The target is a bacterial protein annotated as "Pathogenicity locus", possibly a single domain of it: MVQSTTTFETIPGIGPNLAQDLQELGFTEASELRGQDPERMFEDLCQLRGQRVDRCVLYAFRCAVYFVSNESHEAELLRWWNWKDRAL

The starting binder is an antibody Fv with a heavy and a light chain: VH: QVQLQQSGPRLVRPSQTLSLTCAISGDSITAFNYDWSWIRQSPSRGLEWLGRTFYVYEWYNEYAVSVKSRITVNPDTSRNQFTLQLNSVTPEDTALYYCARLTMDFDIDELDYWGQGTLVTVSS VL: QSALTQPASVSGSPGQSITISCTGTSSNIGDYDAVTWYQQHPDKAPKVLLYYVNKRASGVSSRFSGSKSGNTASLTISGLQAEDQADYHCSSPEGSYVVVFGGGTKLTVL

Computed backbone of the complex, before any changes:
């Protein structure tokens, strides 16, 4: 069964590769990211790949969870690089 | 495949508003994970990012601190274009102005596209 | 007053290697692995050469390579050719800003 990546690619900072990563982590739609722990998501992805994943992916996961978890957004917080030193 | 075509006047008098238009073909202005930016270039300051507009279920704008009080970037979805308005110009605003599509997504290649540039001179 | 510092000019002979530096701060180059290099020929818009420090854009020769150490990014051009004569610009994310640029480097091939 192939899950659509289109839903995830509407999340800021999530392109085709990260959308595929989210599907492989078991997510089927963007709303499922609400309340998720991006650190856990990142660690699970590293485990799945059997190797170190670029930490920029963690920053993108933080951005994505922020986006899905809030009804309104600050423009700068829709930029994944602003999540390097920022927690949810 | 994506092309950005600029238009607008090349001579503007001090204190007036500089207005430029960037028409997009080969992509939609509402495509997610891109921003639509204005950038200018001058010999004394090099490349300078001015501002952006982008769409994520609603429209957002961000402007460089240096011009934030004078700038507006507006999308026009019906014409698939976006505009720059820079108010109260001075000769220091003389520059080659570019529009560009910049990516917000680090995992997609070759996402930056630039318009052809418009040299705008601000003088009496 | 560029946020990133580049040498104003660099020169080299055909066949040689040259390096162009781009120095910022911990709040831009230091914090992000997202340096982009642009090549700009006269009367043309800039074109992406490298992104994410060292990843070549499609169709870019392997003679172009990039690296980063601390707050300094470097573009290296090996096997210098006449068509490499151009202006080179670096950029990086910085805090709330989308992109900050270097002042540009004019490369002359002698």
């Amino acid at each position: 069964m192939v899950q659509s990546t289109t839903t995830f690619e509407t999340i800021p900072g999530i392109g085709p590769n990260l959308a595929q990563d989210l599907q492989e982590l078991g997510f089927t739609e963007a709303s499922e990211l609400r309340g998720q722990d991006p650190e856990r998501m990142f660690e699970d992805l590293c485990q799945l790949r059997g190797q170190r994943v670029d930490r920029c992916v963690l920053y993108a996961f933080r951005c994505a969870v922020y986006f899905v978890s809030n009804e309104s957004h600050e423009a700068e917080l829709l930029r994944w690089w602003n999540w390097k030193d920022r927690a949810l | 495949q994506v092309q950005l075509q600029q238009s607008g006047p090349r001579l503007v008098r001090p204190s007036q508003t500089l207005s430029l238009t960037c028409a997009i073909s080969g992509d939609s202005i509402t495509a997610f994970n891109y921003d639509w930016s204005w950038i200018r270039q001058s010999p004394s300051r090099g490349l300078e990012w001015l501002g952006r507009t982008f769409y994520v279920y609603e429209w957002y704008n961000e402007y460089a601190v240096s011009v934030k009080s004078r700038i507006t970037v507006n999308p026009d979805t019906s014409r698939n274009q976006f505009t720059l308005q820079l108010n109260s110009v001075t000769p220091e605003d003389t520059a080659l102005y570019y529009c560009a599509r910049l990516t917000m997504d680090f995992d997609i290649d070759e996402l930056d596209y630039w318009g052809q540039g418009t040299l705008v001179t601000v003088s009496s | 007053q560029s946020a990133l510092t580049q040498p104003a000019s660099v020169s080299g002979s055909p066949g040689q290697s040259i390096t162009i530096s781009c120095t910022g701060t911990s709040s831009n180059i230091g914090d992000y692995d997202a340096v982009t290099w642009y090549q700009q020929h006269p009367d043309k818009a800039p074109k992406v050469l490298l992104y994410y420090v060292n990843k070549r854009a499609s169709g870019v020769s392997s003679r172009f390579s990039g690296s980063k150490s601390g707050n300094t990014a470097s573009l290296t051009i090996s096997g210098l050719q006449a068509e490499d004569q151009a202006d080179y610009h670096c950029s990086s994310p910085e805090g709330s800003y989308v992109v900050v640029f270097g002042g540009g480097t004019k490369l002359t091939v002698l």

Numbering runs sequentially along each chain. Binder residues are marked heavy or light, and all others belong to the target. The site includes the stretch from Glu9 to Leu18, a helical patch around Cys56, and the region from His73 to Lys84, which contains Trp80 and Trp81. Nothing here is measured; structures and binding effects alike are computational predictions. Each candidate is made from the incumbent, the best design so far, and ranked against it.

Does a candidate with heavy N33L and heavy Y57R gain or lose affinity? It is predicted to lose affinity. In the incumbent, heavy Asn33 in CDR-H1 hydrogen-bonds to the backbone of Glu9, Gly13 and Ile14, while heavy Tyr57 in CDR-H2 bonds to Thr10 and rests against Phe67. The candidate cannot be placed reliably. A leucine side chain cannot form hydrogen bonds, which may matter, but neither substitution can be blamed alone.

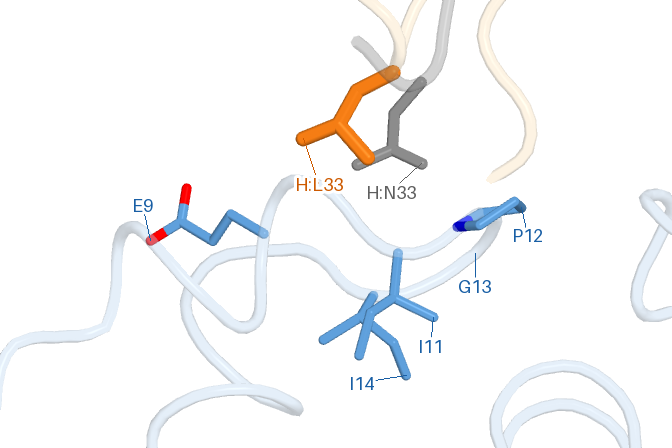
Heavy N33L is laid onto the earlier design's pose, with the old side chain gray, the new one orange, and target Glu9 and Ile11 to Ile14 blue. Each close-up shows one of several predicted models, with close polar atoms joined by dashes; only those that persist from model to model count as bonds in the text.

Would light S96D make the binder better? Probably not; it looks worse in the prediction. Light Ser96 in CDR-L3 only grazes Glu76 and Asn82, and the aspartate candidate has no dependable pose. Repulsion from Glu76 is one possible cause.

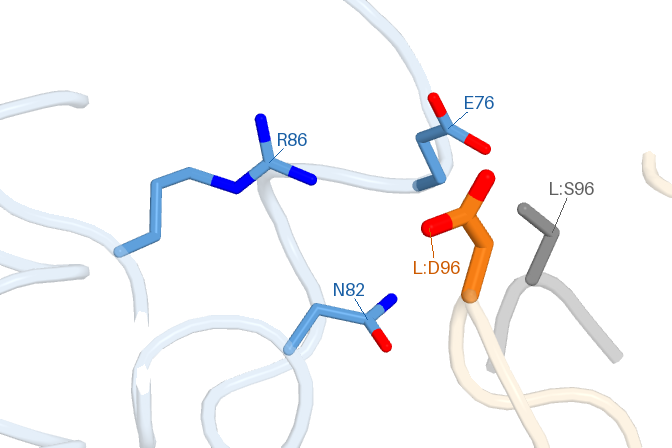
Light S96D is laid onto the earlier design's pose beside target Glu76, Asn82 and Arg86.

Suppose heavy D109Y and light D33N were present. Would the binder be poorer? No, it is predicted to be far better, and it becomes the incumbent. Neither aspartate has a steady target contact. Now heavy Tyr109 in CDR-H3 lies against Trp80 and Trp81, and light Asn33 in CDR-L1 hydrogen-bonds to Asp54. Covering the tryptophans and removing a negative charge near Asp54 could both help, apparently outweighing a lost salt bridge between heavy Asp35 and Arg79.

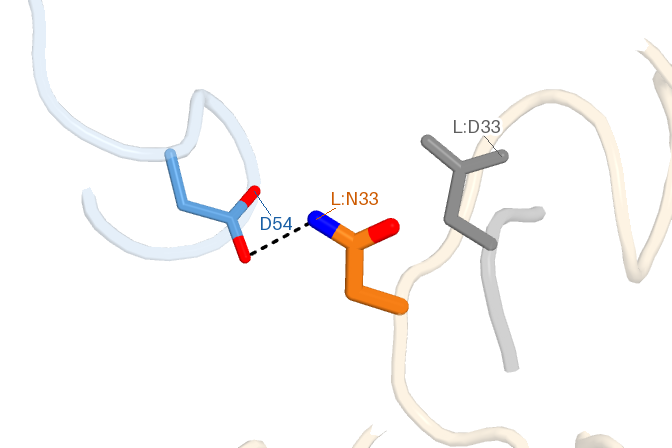
Light D33N is shown with target Asp54.

Compared with the incumbent, does heavy M104Y gain or lose affinity? It gains predicted affinity and is carried forward. Heavy Met104 in CDR-H3 bonds to Trp80 through its backbone, whereas the tyrosine presses against Trp81. Heavy Asn33 and heavy Phe106 gain bonds to the target backbone, while heavy Asp105 loses its bond to Gly15. A ring plausibly fits this aromatic surface better than a flexible chain.

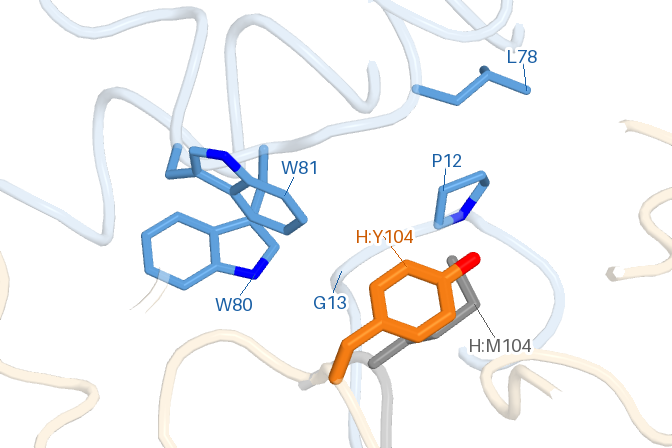
Heavy M104Y is shown with target Pro12, Gly13, Leu78, Trp80 and Trp81.

What is the expected affinity change for heavy F32Y with heavy F106S? A large decrease. Either ring at heavy position 32 touches Thr10. Heavy Phe106 in CDR-H3, however, nestles among Leu18, Cys56, Val57 and Trp80, and serine retains only Cys56. Emptying that hydrophobic patch is the likelier cause, although the substitutions are not tested separately.

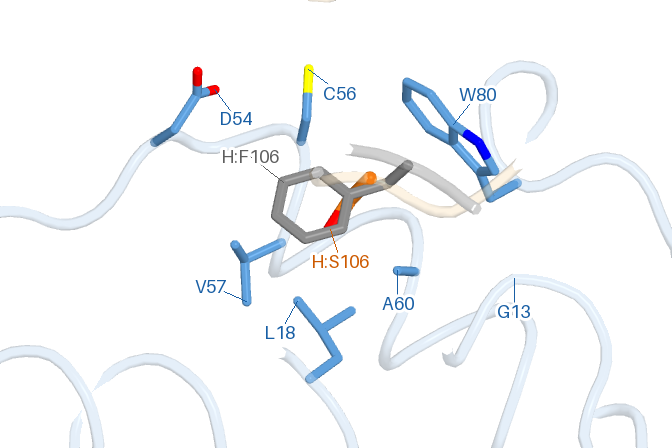
Heavy F106S is shown with target Leu18, Cys56, Val57, Ala60 and Trp80.

Does light N33K undermine what the incumbent does well? Yes, predicted binding is far worse. The hydrogen bond from light Asn33 to Asp54 disappears, and lysine merely brushes Asp54 and Cys56. An opposite charge does not guarantee a salt bridge, and the shorter amide probably has the better geometry.

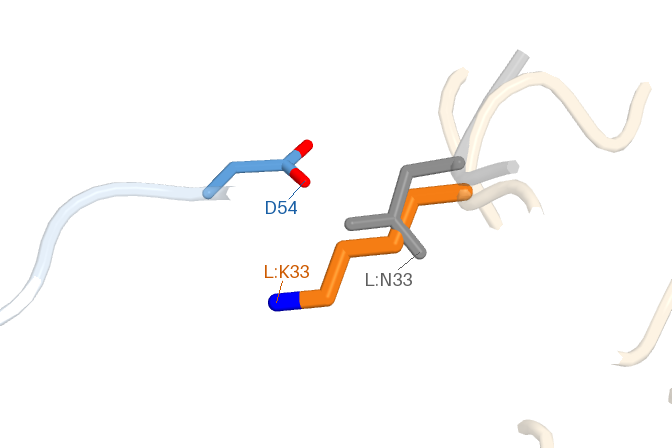
Light N33K is shown with target Asp54.

Does light G95Y gain or lose affinity? Neither; predicted affinity is about the same, and the incumbent stays. Light Gly95 in CDR-L3 uses its backbone to hydrogen-bond to Arg79 and Trp81. Tyrosine instead leans on Asn82, Lys84 and Asp85, and the backbone of light Ser96 bonds to Asn82. The exchange seems roughly even.

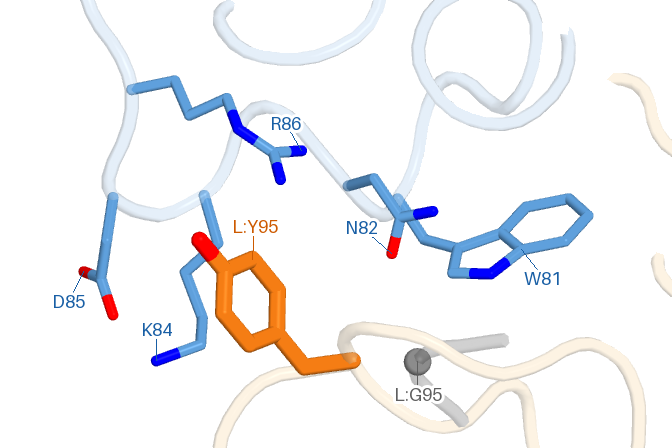
Light G95Y is shown with target Trp81, Asn82, Lys84 and Asp85.

Would heavy Y109E make the binder better? Probably not; its computed binding looks worse. Like the tyrosine, glutamate touches Trp80 and Trp81, and it even adds a hydrogen bond to Trp80, though heavy Asn33 loses its bond to Gly13. The cost of drawing a charge out of water and onto the tryptophans may exceed that bond's value.

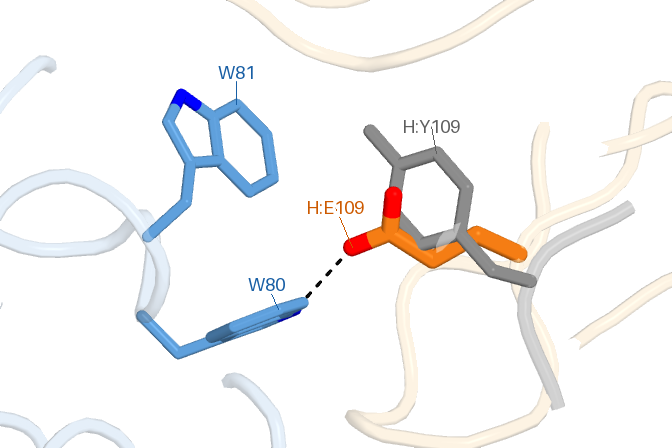
Heavy Y109E is shown with target Trp80 and Trp81.

Suppose light P93Y were present. Would this be a poorer binder? No, it is predicted to be a better one, and it takes over as incumbent. Light Pro93 in CDR-L3 contacts only Trp81. Tyrosine keeps that contact and also packs against Trp80 and hydrogen-bonds to it, while light Ala34 loses touch with Trp80. A ring with a polar tip appears well matched to these tryptophans.

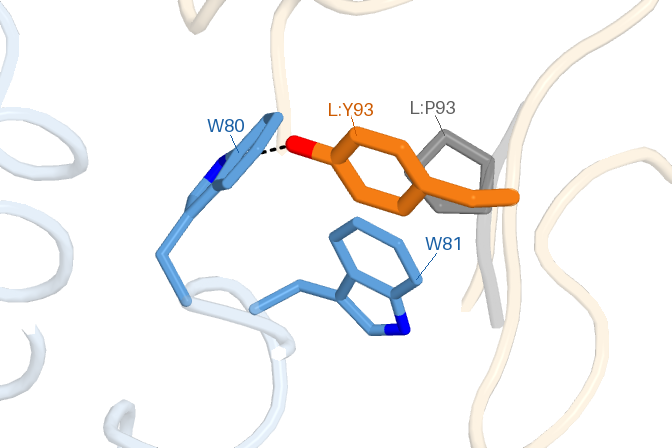
Light P93Y is shown with target Trp80 and Trp81.

Against this incumbent, does heavy Y104V gain or lose affinity? It loses a great deal of predicted affinity. Heavy Tyr104 by now spans Pro12, Gly13, Trp80 and Trp81 and bonds to the Leu78 backbone. Valine manages only contact with Trp81 and a backbone bond to Trp80, and the bond from light Tyr93 to Trp80 disappears. Valine is probably too short to bridge the site.

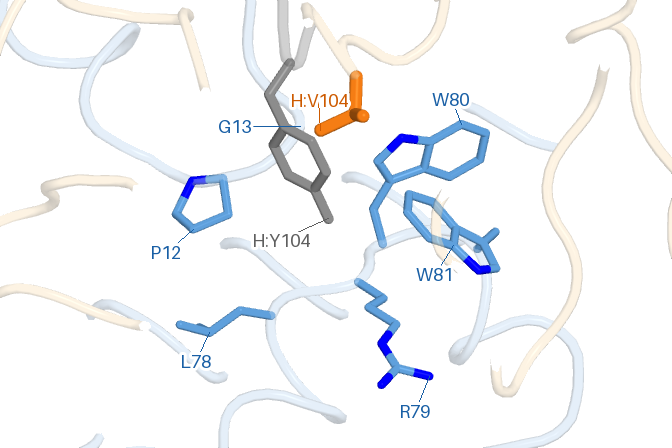
Heavy Y104V is shown with target Pro12, Gly13 and Leu78 to Trp81.

What affinity change is expected for light D31S? A large decrease. Light Asp31 in CDR-L1 forms a salt bridge with Lys84, and with serine there is no trustworthy model of the complex. This suggests that the charge pair is an important anchor.

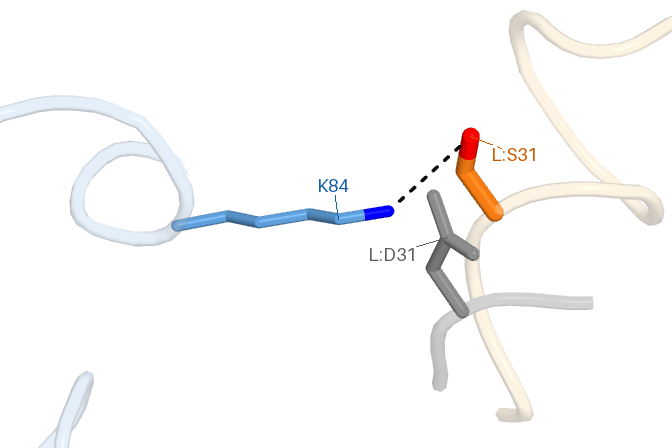
Light D31S is shown with target Lys84.

With light Tyr93 now in place, does heavy Y109E undermine the incumbent? Yes, severely, according to the prediction. Heavy Tyr109 covers Trp80 and Trp81, and this time the glutamate candidate settles into no convincing pose. The substitution is unfavorable in both backgrounds, but the contacts do not explain the larger penalty here.

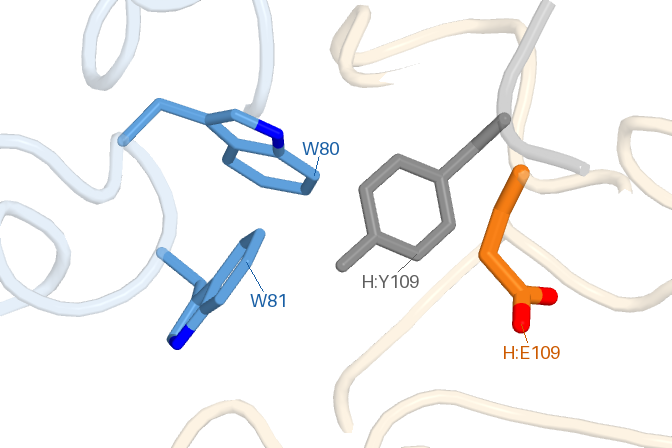
Heavy Y109E is shown beside target Trp80 and Trp81.

Does light G95S gain or lose affinity? It is predicted to lose heavily. The backbone bonds from light Gly95 to Arg79 and Trp81 give way to glancing contacts, and heavy Tyr104 loses its hold on Gly13 and Leu78. Since tyrosine is tolerated here in an earlier incumbent, size alone is an unlikely explanation. Serine may give up the bonds without supplying packing in return.

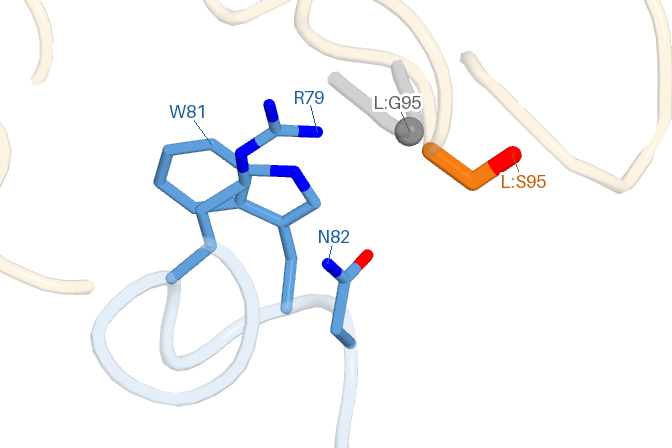
Light G95S is shown with target Arg79, Trp81 and Asn82.

Would heavy N33Y with light Y93V make the binder better? Probably not; the prediction is far worse. Heavy Asn33 bonds to the backbone of Glu9, Ile11, Gly13 and Ile14, and light Tyr93 engages Trp80 and Trp81. The candidate's placement is uncertain. Crowding at the first position and lost reach at the second are both plausible, and cannot be told apart.

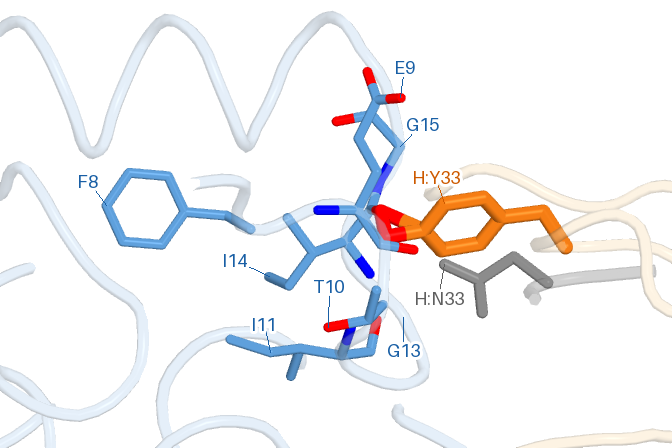
Heavy N33Y is shown with target Glu9, Ile11, Gly13 and Ile14.

Suppose heavy F106I were present. Would the binder be poorer? Yes, it is predicted to be far poorer. Heavy Phe106 contacts Leu18, Cys56, Val57, Ala60 and Trp80, and its backbone bonds to that of Gly13. Isoleucine yields no reliable pose, so hydrophobicity seems insufficient without the ring's size and shape.

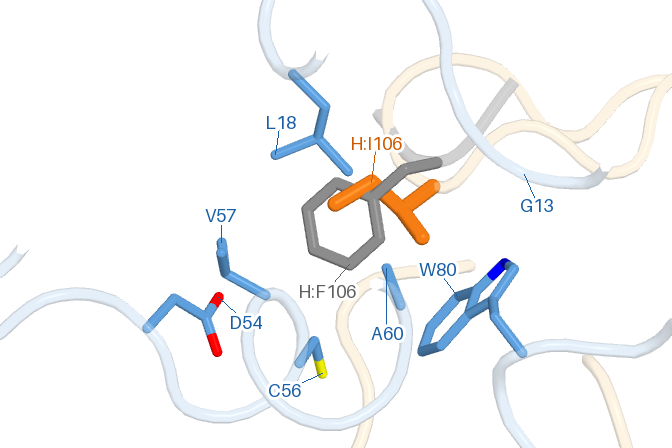
Heavy F106I is shown with target Gly13, Leu18, Cys56, Val57, Ala60 and Trp80.

Relative to the incumbent, does light Y93P with light V98K gain or lose affinity? Its predicted affinity falls sharply. Light Tyr93 holds Trp80 and Trp81, and light Val98, also in CDR-L3, touches Trp81. Neither replacement keeps a steady contact. Uncovering the tryptophans probably outweighs new heavy-chain contacts with Arg79, though each substitution's share is unknown.

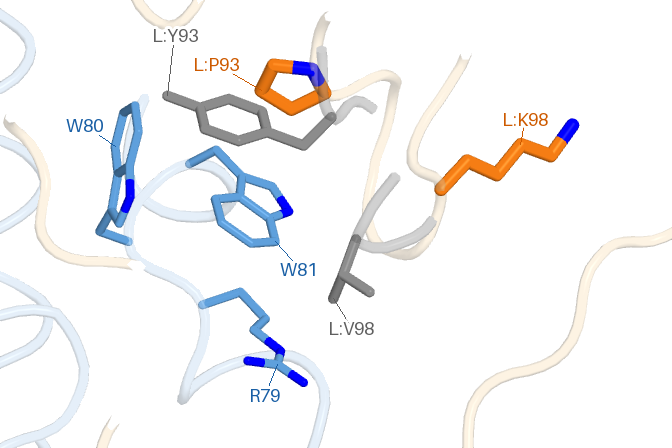
Light Y93P and light V98K are shown with target Arg79, Trp80 and Trp81.

What is the expected affinity change for heavy Y109W? A large decrease. Heavy Tyr109 reaches Trp80 and Trp81, but tryptophan reaches only Trp81, and heavy Tyr104 loses its Gly13 contact and its bond to Leu78. The bulkier ring may disturb the fit of CDR-H3, so aromatic character alone seems not to be enough.

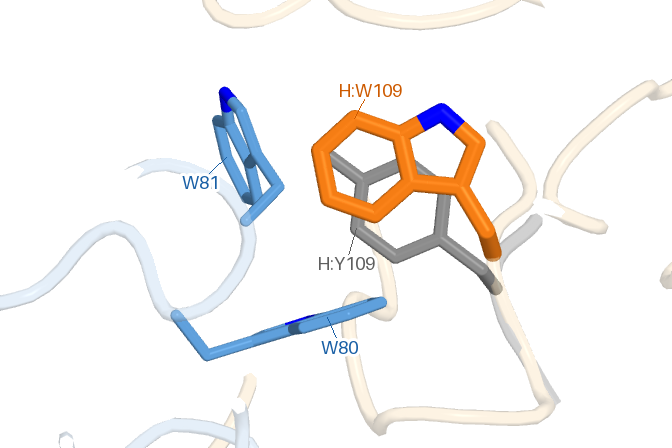
Heavy Y109W is shown with target Trp80 and Trp81.

The best design overall carries heavy M104Y, heavy D109Y, light D33N and light P93Y. It has a confidently modelled interface and is predicted to bind far better than the start: VH: QVQLQQSGPRLVRPSQTLSLTCAISGDSITAFNYDWSWIRQSPSRGLEWLGRTFYVYEWYNEYAVSVKSRITVNPDTSRNQFTLQLNSVTPEDTALYYCARLTYDFDIYELDYWGQGTLVTVSS VL: QSALTQPASVSGSPGQSITISCTGTSSNIGDYNAVTWYQQHPDKAPKVLLYYVNKRASGVSSRFSGSKSGNTASLTISGLQAEDQADYHCSSYEGSYVVVFGGGTKLTVL

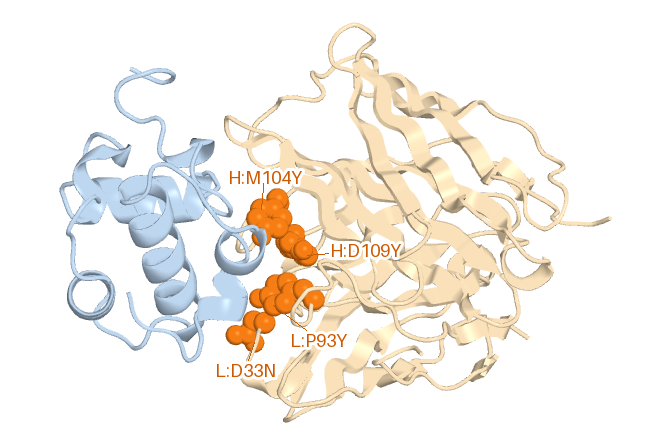
The whole final complex is shown with the target pale blue, the binder pale orange and the side chains that differ from the start as orange spheres.

The predictions favor a binder that surrounds Trp80 and Trp81 with tyrosines at heavy 104, heavy 109 and light 93, and fills the neighboring hydrophobic patch with phenylalanine at heavy 106. Around that core they favor short polar partners: heavy Asn33 for the target backbone around Gly13, light Asn33 for Asp54, and light Asp31 for Lys84. The case for heavy Asn33 rests on its contacts and on paired substitutions. Light 95 does well with glycine's backbone bonds or, in the background tested, tyrosine's packing.

They argue against shrinking the core rings, placing glutamate or tryptophan at heavy 109, and removing the charge at light 31. Lysine at light 33, serine at light 95 and aspartate at light 96 are also disfavored.